The starting design is a minibinder with two helices joined by a long loop, set against a lipocalin-like domain-containing protein from Aspergillaceae.

Target sequence: MGSQHDIEQALLGSWSLLEFRSQLQDGGEMFPMGKGARGIINYNPNGRMSVQLQPAVIKKVKETVNDLLAYTGRYSVETKSDGSVMVKHHLELCSWPEEDGSYQSRKVELFENQLVLSSPAPLNVEGIAQRIVLRWQKIE

Starting design: SEEELERLARAYRDLLRQLLFPGSPYASSAAEKYFPGPNPPERFARAMRRYIAYVFGVSEEEVR

Predicted structure:
Amino acid sequence: MGSQHDIEQALLGSWSLLEFRSQLQDGGEMFPMGKGARGIINYNPNGRMSVQLQPAVIKKVKETVNDLLAYTGRYSVETKSDGSVMVKHHLELCSWPEEDGSYQSRKVELFENQLVLSSPAPLNVEGIAQRIVLRWQKIE
Amino acid sequence: SEEELERLARAYRDLLRQLLFPGSPYASSAAEKYFPGPNPPERFARAMRRYIAYVFGVSEEEVR
Repeated sequence: MGSQHDIEQALLGSWSLLEFRSQLQDGGEMFPMGKGARGIINYNPNGRMSVQLQPAVIKKVKETVNDLLAYTGRYSVETKSDGSVMVKHHLELCSWPEEDGSYQSRKVELFENQLVLSSPAPLNVEGIAQRIVLRWQKIE
Repeated sequence: SEEELERLARAYRDLLRQLLFPGSPYASSAAEKYFPGPNPPERFARAMRRYIAYVFGVSEEEVR
């Protein structure tokens, strides 16, 4: 893990989604948008970001799952006292409009040309402890 | 049925919100809401696994 400045510089640009999974505490995995989920996330030098996530598409149930989940807003990077790095997204416009104005934090990890954004802490989702993990590839 | 698919779509949206927007005031537990009766969390998880497999054209094994 590089310095905060190195991580801020490495985030800049566009990234395509390789995988959206949920990592269960027992070691299992789940794919909430299917293994074929697609997405793009952008981090810009002006402090703004955008993200679009599209679930894997099934032709015969088009209307229930065709919606992109997308948002735009500002972002900032924070290094925690334990050395871990977080990106905080301040949502300004979301495809789920009730989330406008909210904040979402992700743990940031970089590996070669891949970016991993994950839950900063375990989530309790319907009684099941888990963490989301979104893995991204830099768009050259 | 169309009504059942609509209910499952709402449950799926609530699942996604809990996963992607955990700090949201709208990201509350929903299993009892959609699956009242015995074992709501287990029934929610099973229903979501089947729903995800159905709508995205993958096997239930591939969702797990």

The binder's first helix and the loop after it lie against the target's strands, with binder L20 touching target F20 and L53, and binder F21 among target L69, Y71, L91 and W96. Binder R17 pairs with target E98 and E99, while the second helix meets the target around M33 and V61. All structures and binding effects described here come from computer prediction, not laboratory testing. Each design modifies the best one so far, called the incumbent, and replacements always refer to binder positions.

We begin with L20A/E62Q. Besides its side-chain contacts, binder L20 hydrogen-bonds through its backbone to target R106, whereas E62, in the tail, only grazes target F31 and K35. The predicted binding outcome, compared with the incumbent, is a loss. Alanine keeps the backbone bond and touches target L69 but gives up F20 and L53, and Q62 finds no stable partner. Lost nonpolar packing is the likely cause, though the pair does not isolate it.

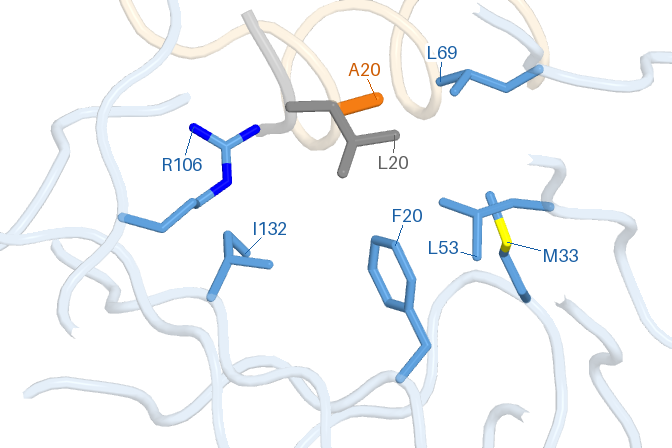
L20A near target F20, L53, L69 and R106, with the old side chain gray, the new one orange and target residues blue. Each close-up shows one of several predicted models, with close polar atoms joined by dashes; the text counts only contacts that most of the models share.

L16Q changes a first-helix leucine that rests on target M33. The modelled interaction with the target suffers. Glutamine still touches M33 and adds packing and a hydrogen bond at target P32, but binder R13 loses its salt bridge to target E98. The new bond probably does not repay the cost of putting a polar amide in nonpolar surroundings.

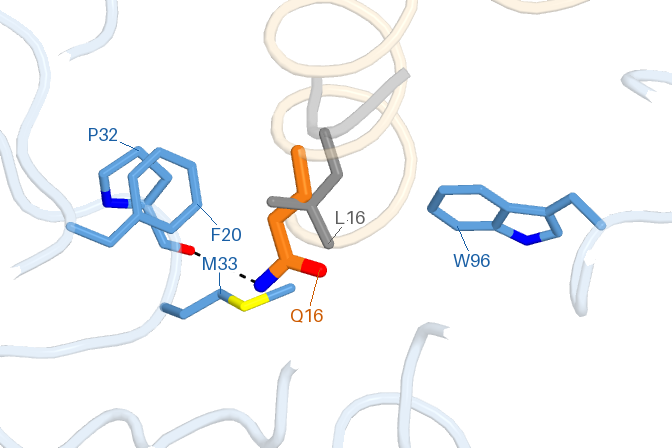
L16Q beside target F20, P32, M33 and W96.

L20Q/F21L alters both the leucine on target F20 and L53 and the phenylalanine among target L69, Y71, L91 and W96. If we introduce this pair, we see much looser predicted binding. No reliable bound arrangement emerges. Added polarity and the missing aromatic ring could each be responsible.

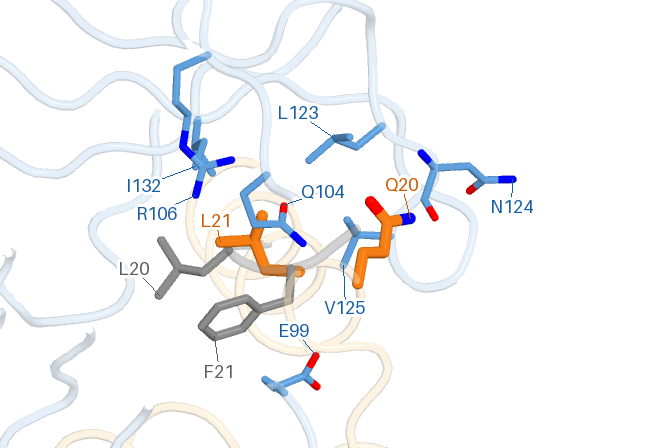
L20Q/F21L overlaid on the incumbent's pose, near target E99, Q104, R106 and I132.

S28E replaces a loop serine that just brushes target E126. In comparison to the incumbent, this binder shows essentially no change in predicted affinity. Glutamate is equally peripheral, which may be why its charge is tolerated.

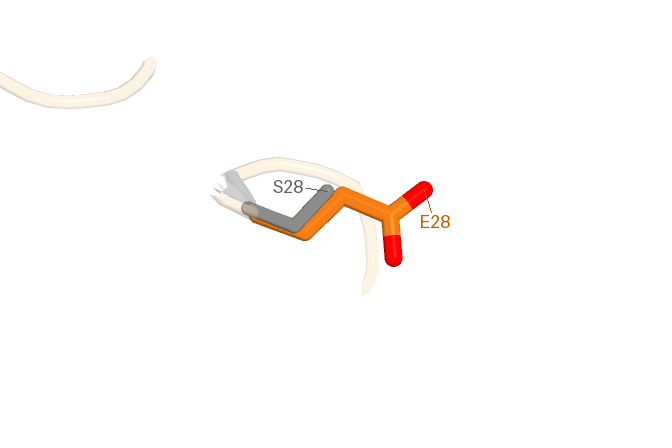
S28E, with no target residue close enough to draw.

L20T exchanges the leucine touching target F20 and L53 for a shorter, partly polar residue. The computed outcome against the incumbent is a loss. Threonine's backbone bonds to target Q104 and R106, yet the side-chain packing disappears. This suggests that backbone bonds cannot substitute for leucine's nonpolar reach.

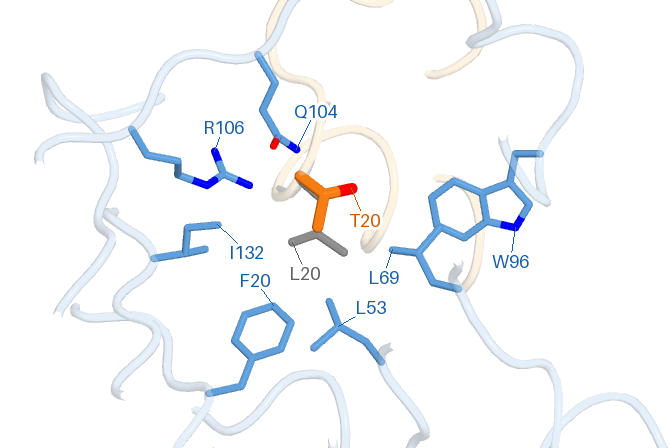
L20T among target F20, L53, Q104 and R106.

L15W enlarges a first-helix residue that makes only glancing contact with target V125. The interaction between the target and this variant is predicted to benefit, and it becomes the incumbent. Tryptophan lies against target M30 and P32, and binder L16 now reaches target F20. The broad ring probably covers nonpolar surface that leucine leaves unused.

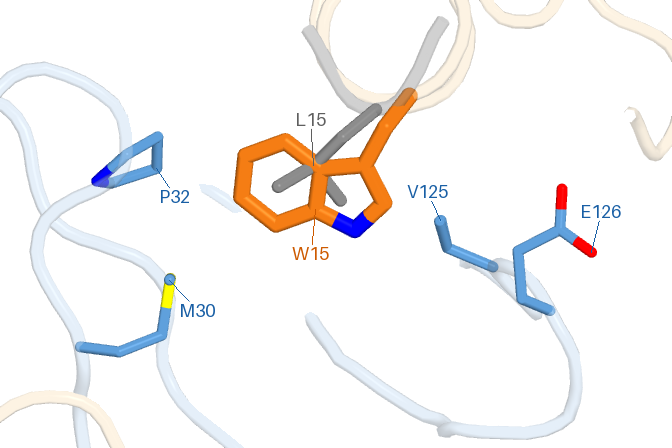
L15W with target M30, P32, V125 and E126.

K33R changes a loop lysine with no persistent target contact. If we introduce it, predicted binding holds steady. Arginine finds no partner either, as suits a similar charge away from the interface, and the incumbent stays.

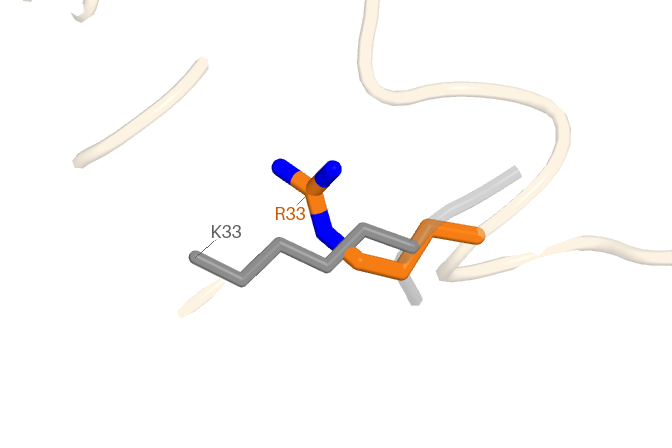
K33R, with no target residue within drawing range.

S24A removes a loop hydroxyl that hydrogen-bonds to target E99. Relative to the incumbent, the binder shows a loss of computed affinity. Alanine makes no lasting contact, and binder Y26 and S29 also lose their holds on target E98 and E126, respectively. The serine's bond may help position the whole loop.

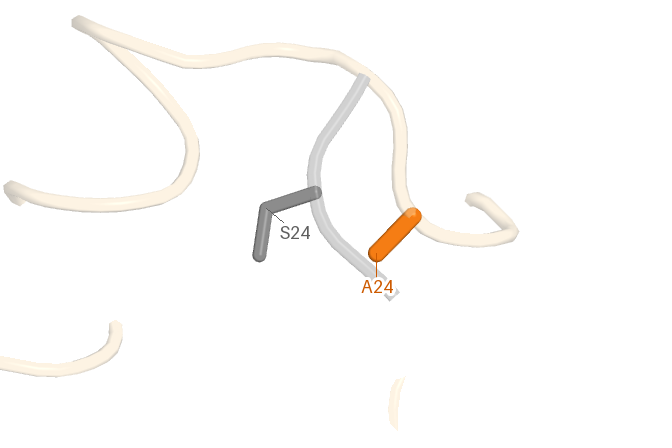
S24A, with the old binder overlaid on the new pose and no target residue near enough to show.

I52R replaces a second-helix isoleucine that skims target M30 and F31. The predicted outcome against the incumbent is a gain, so R52 is carried forward alongside W15. Arginine packs against target M30 and P32 and hydrogen-bonds to the backbone of F31. Its long, flexible chain seems to bridge a gap that isoleucine cannot.

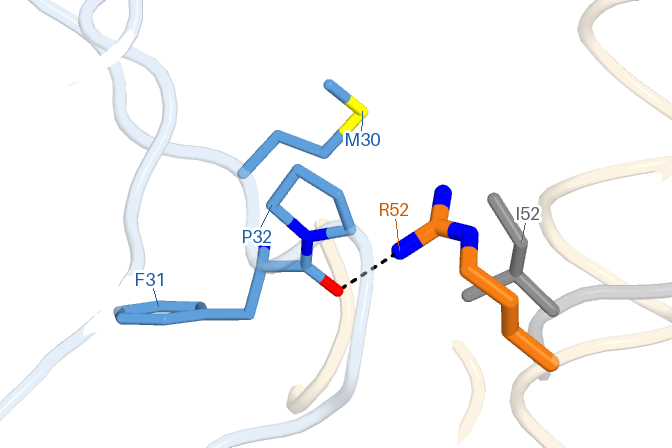
I52R next to target M30, F31 and P32.

R13V/F56Y changes a residue in each helix. Binder R13 now rests on target W96 without its earlier salt bridge, while F56 covers target M33, G34 and P55 through V57. The modelled interaction is largely unaffected, and neither replacement is kept. Valine touches target D67 and W96, while tyrosine bonds to the backbones of target P32 and G34 but loses P55 and V57. The new bonds may simply offset the lost packing.

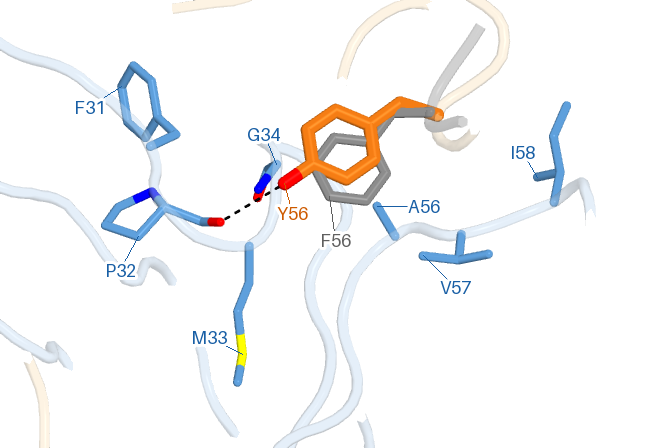
F56Y near target P32, M33, G34, A56 and V57.

R13M puts an uncharged chain in place of the arginine on target W96. If we introduce it, we again see steady binding in the prediction, leaving the incumbent in place. Methionine preserves the W96 contact, suggesting that positive charge is dispensable here.

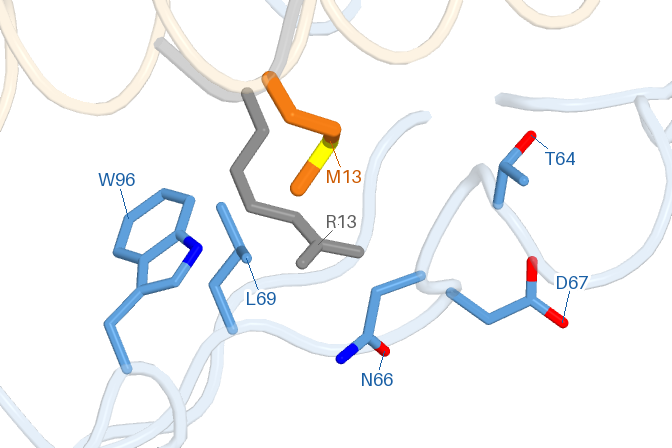
R13M near target T64, D67 and W96.

L20N places a small amide where the incumbent's leucine touches target F20 and bonds to R106. Compared with the incumbent, this binder shows a large loss of predicted affinity. It cannot be placed on the target with confidence. Asparagine is close to leucine in size, so polarity is the likely problem.

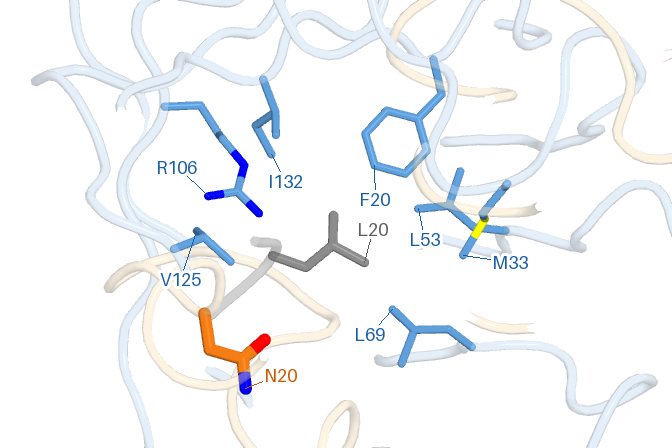
L20N overlaid on the incumbent's pose, near target F20, M33, L53 and R106.

L20E brings a negative charge to the same leucine site beside target F20. The computed outcome against the incumbent is a heavy loss. Again no dependable complex forms. Although target R106 is nearby, stripping water from a carboxylate probably costs more than any pairing could return.

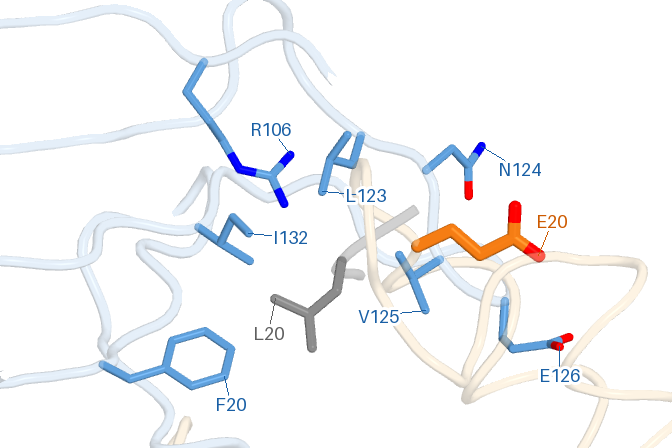
L20E overlaid on the incumbent's pose, near target F20, R106, V125 and I132.

Q18R replaces a first-helix glutamine that touches target V125 and hydrogen-bonds to E126. The predicted interaction is essentially unaffected, so Q18 stays. Arginine forms a salt bridge with target E126 and bonds to the backbone of N124, but binder S29 and A30 lose their bonds to E126. The design apparently trades one way of holding that glutamate for another.

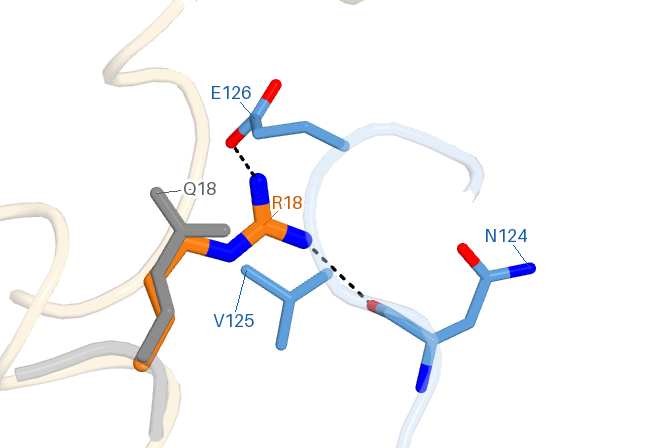
Q18R with target N124, V125 and E126.

R13P substitutes proline for the helical arginine resting on target W96. If we introduce it, we see far looser computed binding. No trustworthy placement results. Proline lacks the backbone NH that a helix needs, so it probably distorts the first helix at a position that accepts other uncharged residues.

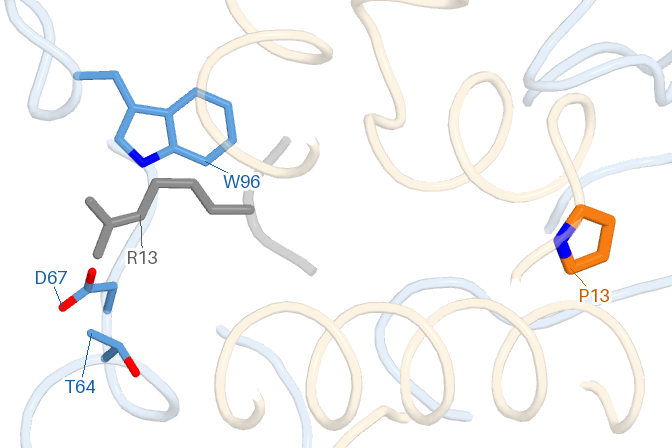
R13P overlaid on the incumbent's pose, near target T64, D67 and W96.

R52W replaces the arginine that touches target M30 and P32 and bonds to the F31 backbone. In comparison to the incumbent, the binder shows a loss of modelled affinity. Tryptophan packs against all three but forms no hydrogen bond, and binder L16 loses target P32. A rigid ring may fit this spot less well than a flexible chain with a polar tip.

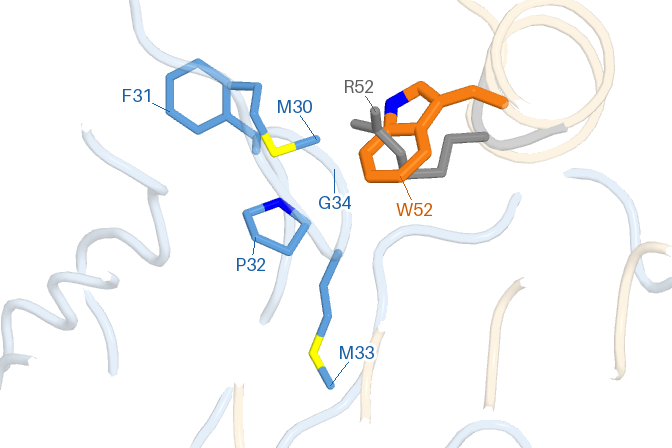
R52W against target M30, F31 and P32.

E6R/Y12W changes the early part of the first helix, where E6 touches target K62 and Y12 hydrogen-bonds to the backbone of target P32. The predicted outcome against the incumbent is a gain, and both replacements are kept. Tryptophan retains the bond and adds packing on target M33, P55 and D67, while R6 meets target T64, as do binder E2 and L5. The larger ring and closer helix contact could both help, but their contributions cannot be separated. Binder R52 loses its bond to target F31, so that bond appears not to be essential.

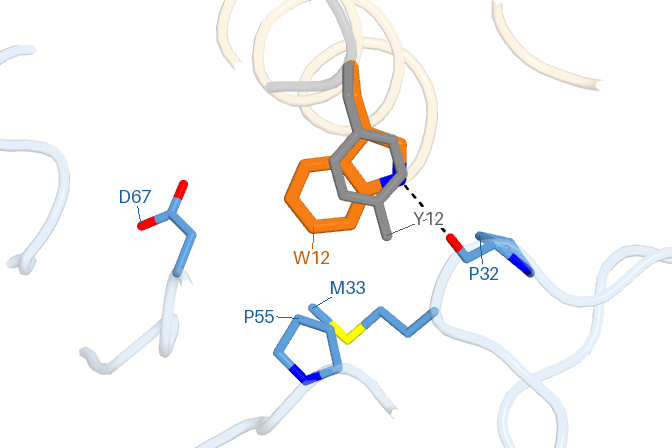
Y12W among target P32, M33, P55 and D67.

This design, carrying E6R/Y12W/L15W/I52R, is the best overall. It is predicted to bind far better than the start, with a confidently modelled interface.

Final design: SEEELRRLARAWRDWLRQLLFPGSPYASSAAEKYFPGPNPPERFARAMRRYRAYVFGVSEEEVR

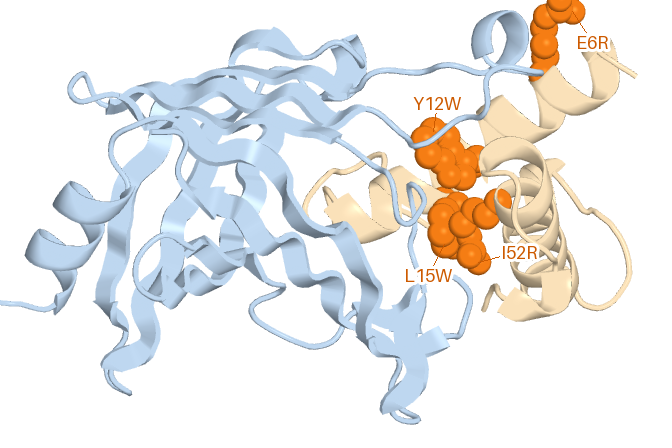
The final complex, with the target pale blue, the binder pale orange and the side chains that differ from the start as orange spheres.

The predictions favor a nonpolar center, with leucine at binder positions 16 and 20 against target F20 and M33. F21 sits among target L69, Y71, L91 and W96, although it is never varied alone. Around target M30 and P32, they favor tryptophan at binder position 15 and flexible arginine at 52, with W12 and R6 supported only as a pair. At the edge, they favor keeping the hydroxyl of binder S24 on target E99, while binder positions 13, 18, 28 and 33 allow some variation. The changes to avoid, by these predictions, are small, polar or charged residues at 20, glutamine at 16, alanine at 24, tryptophan at 52 and proline within the first helix at 13.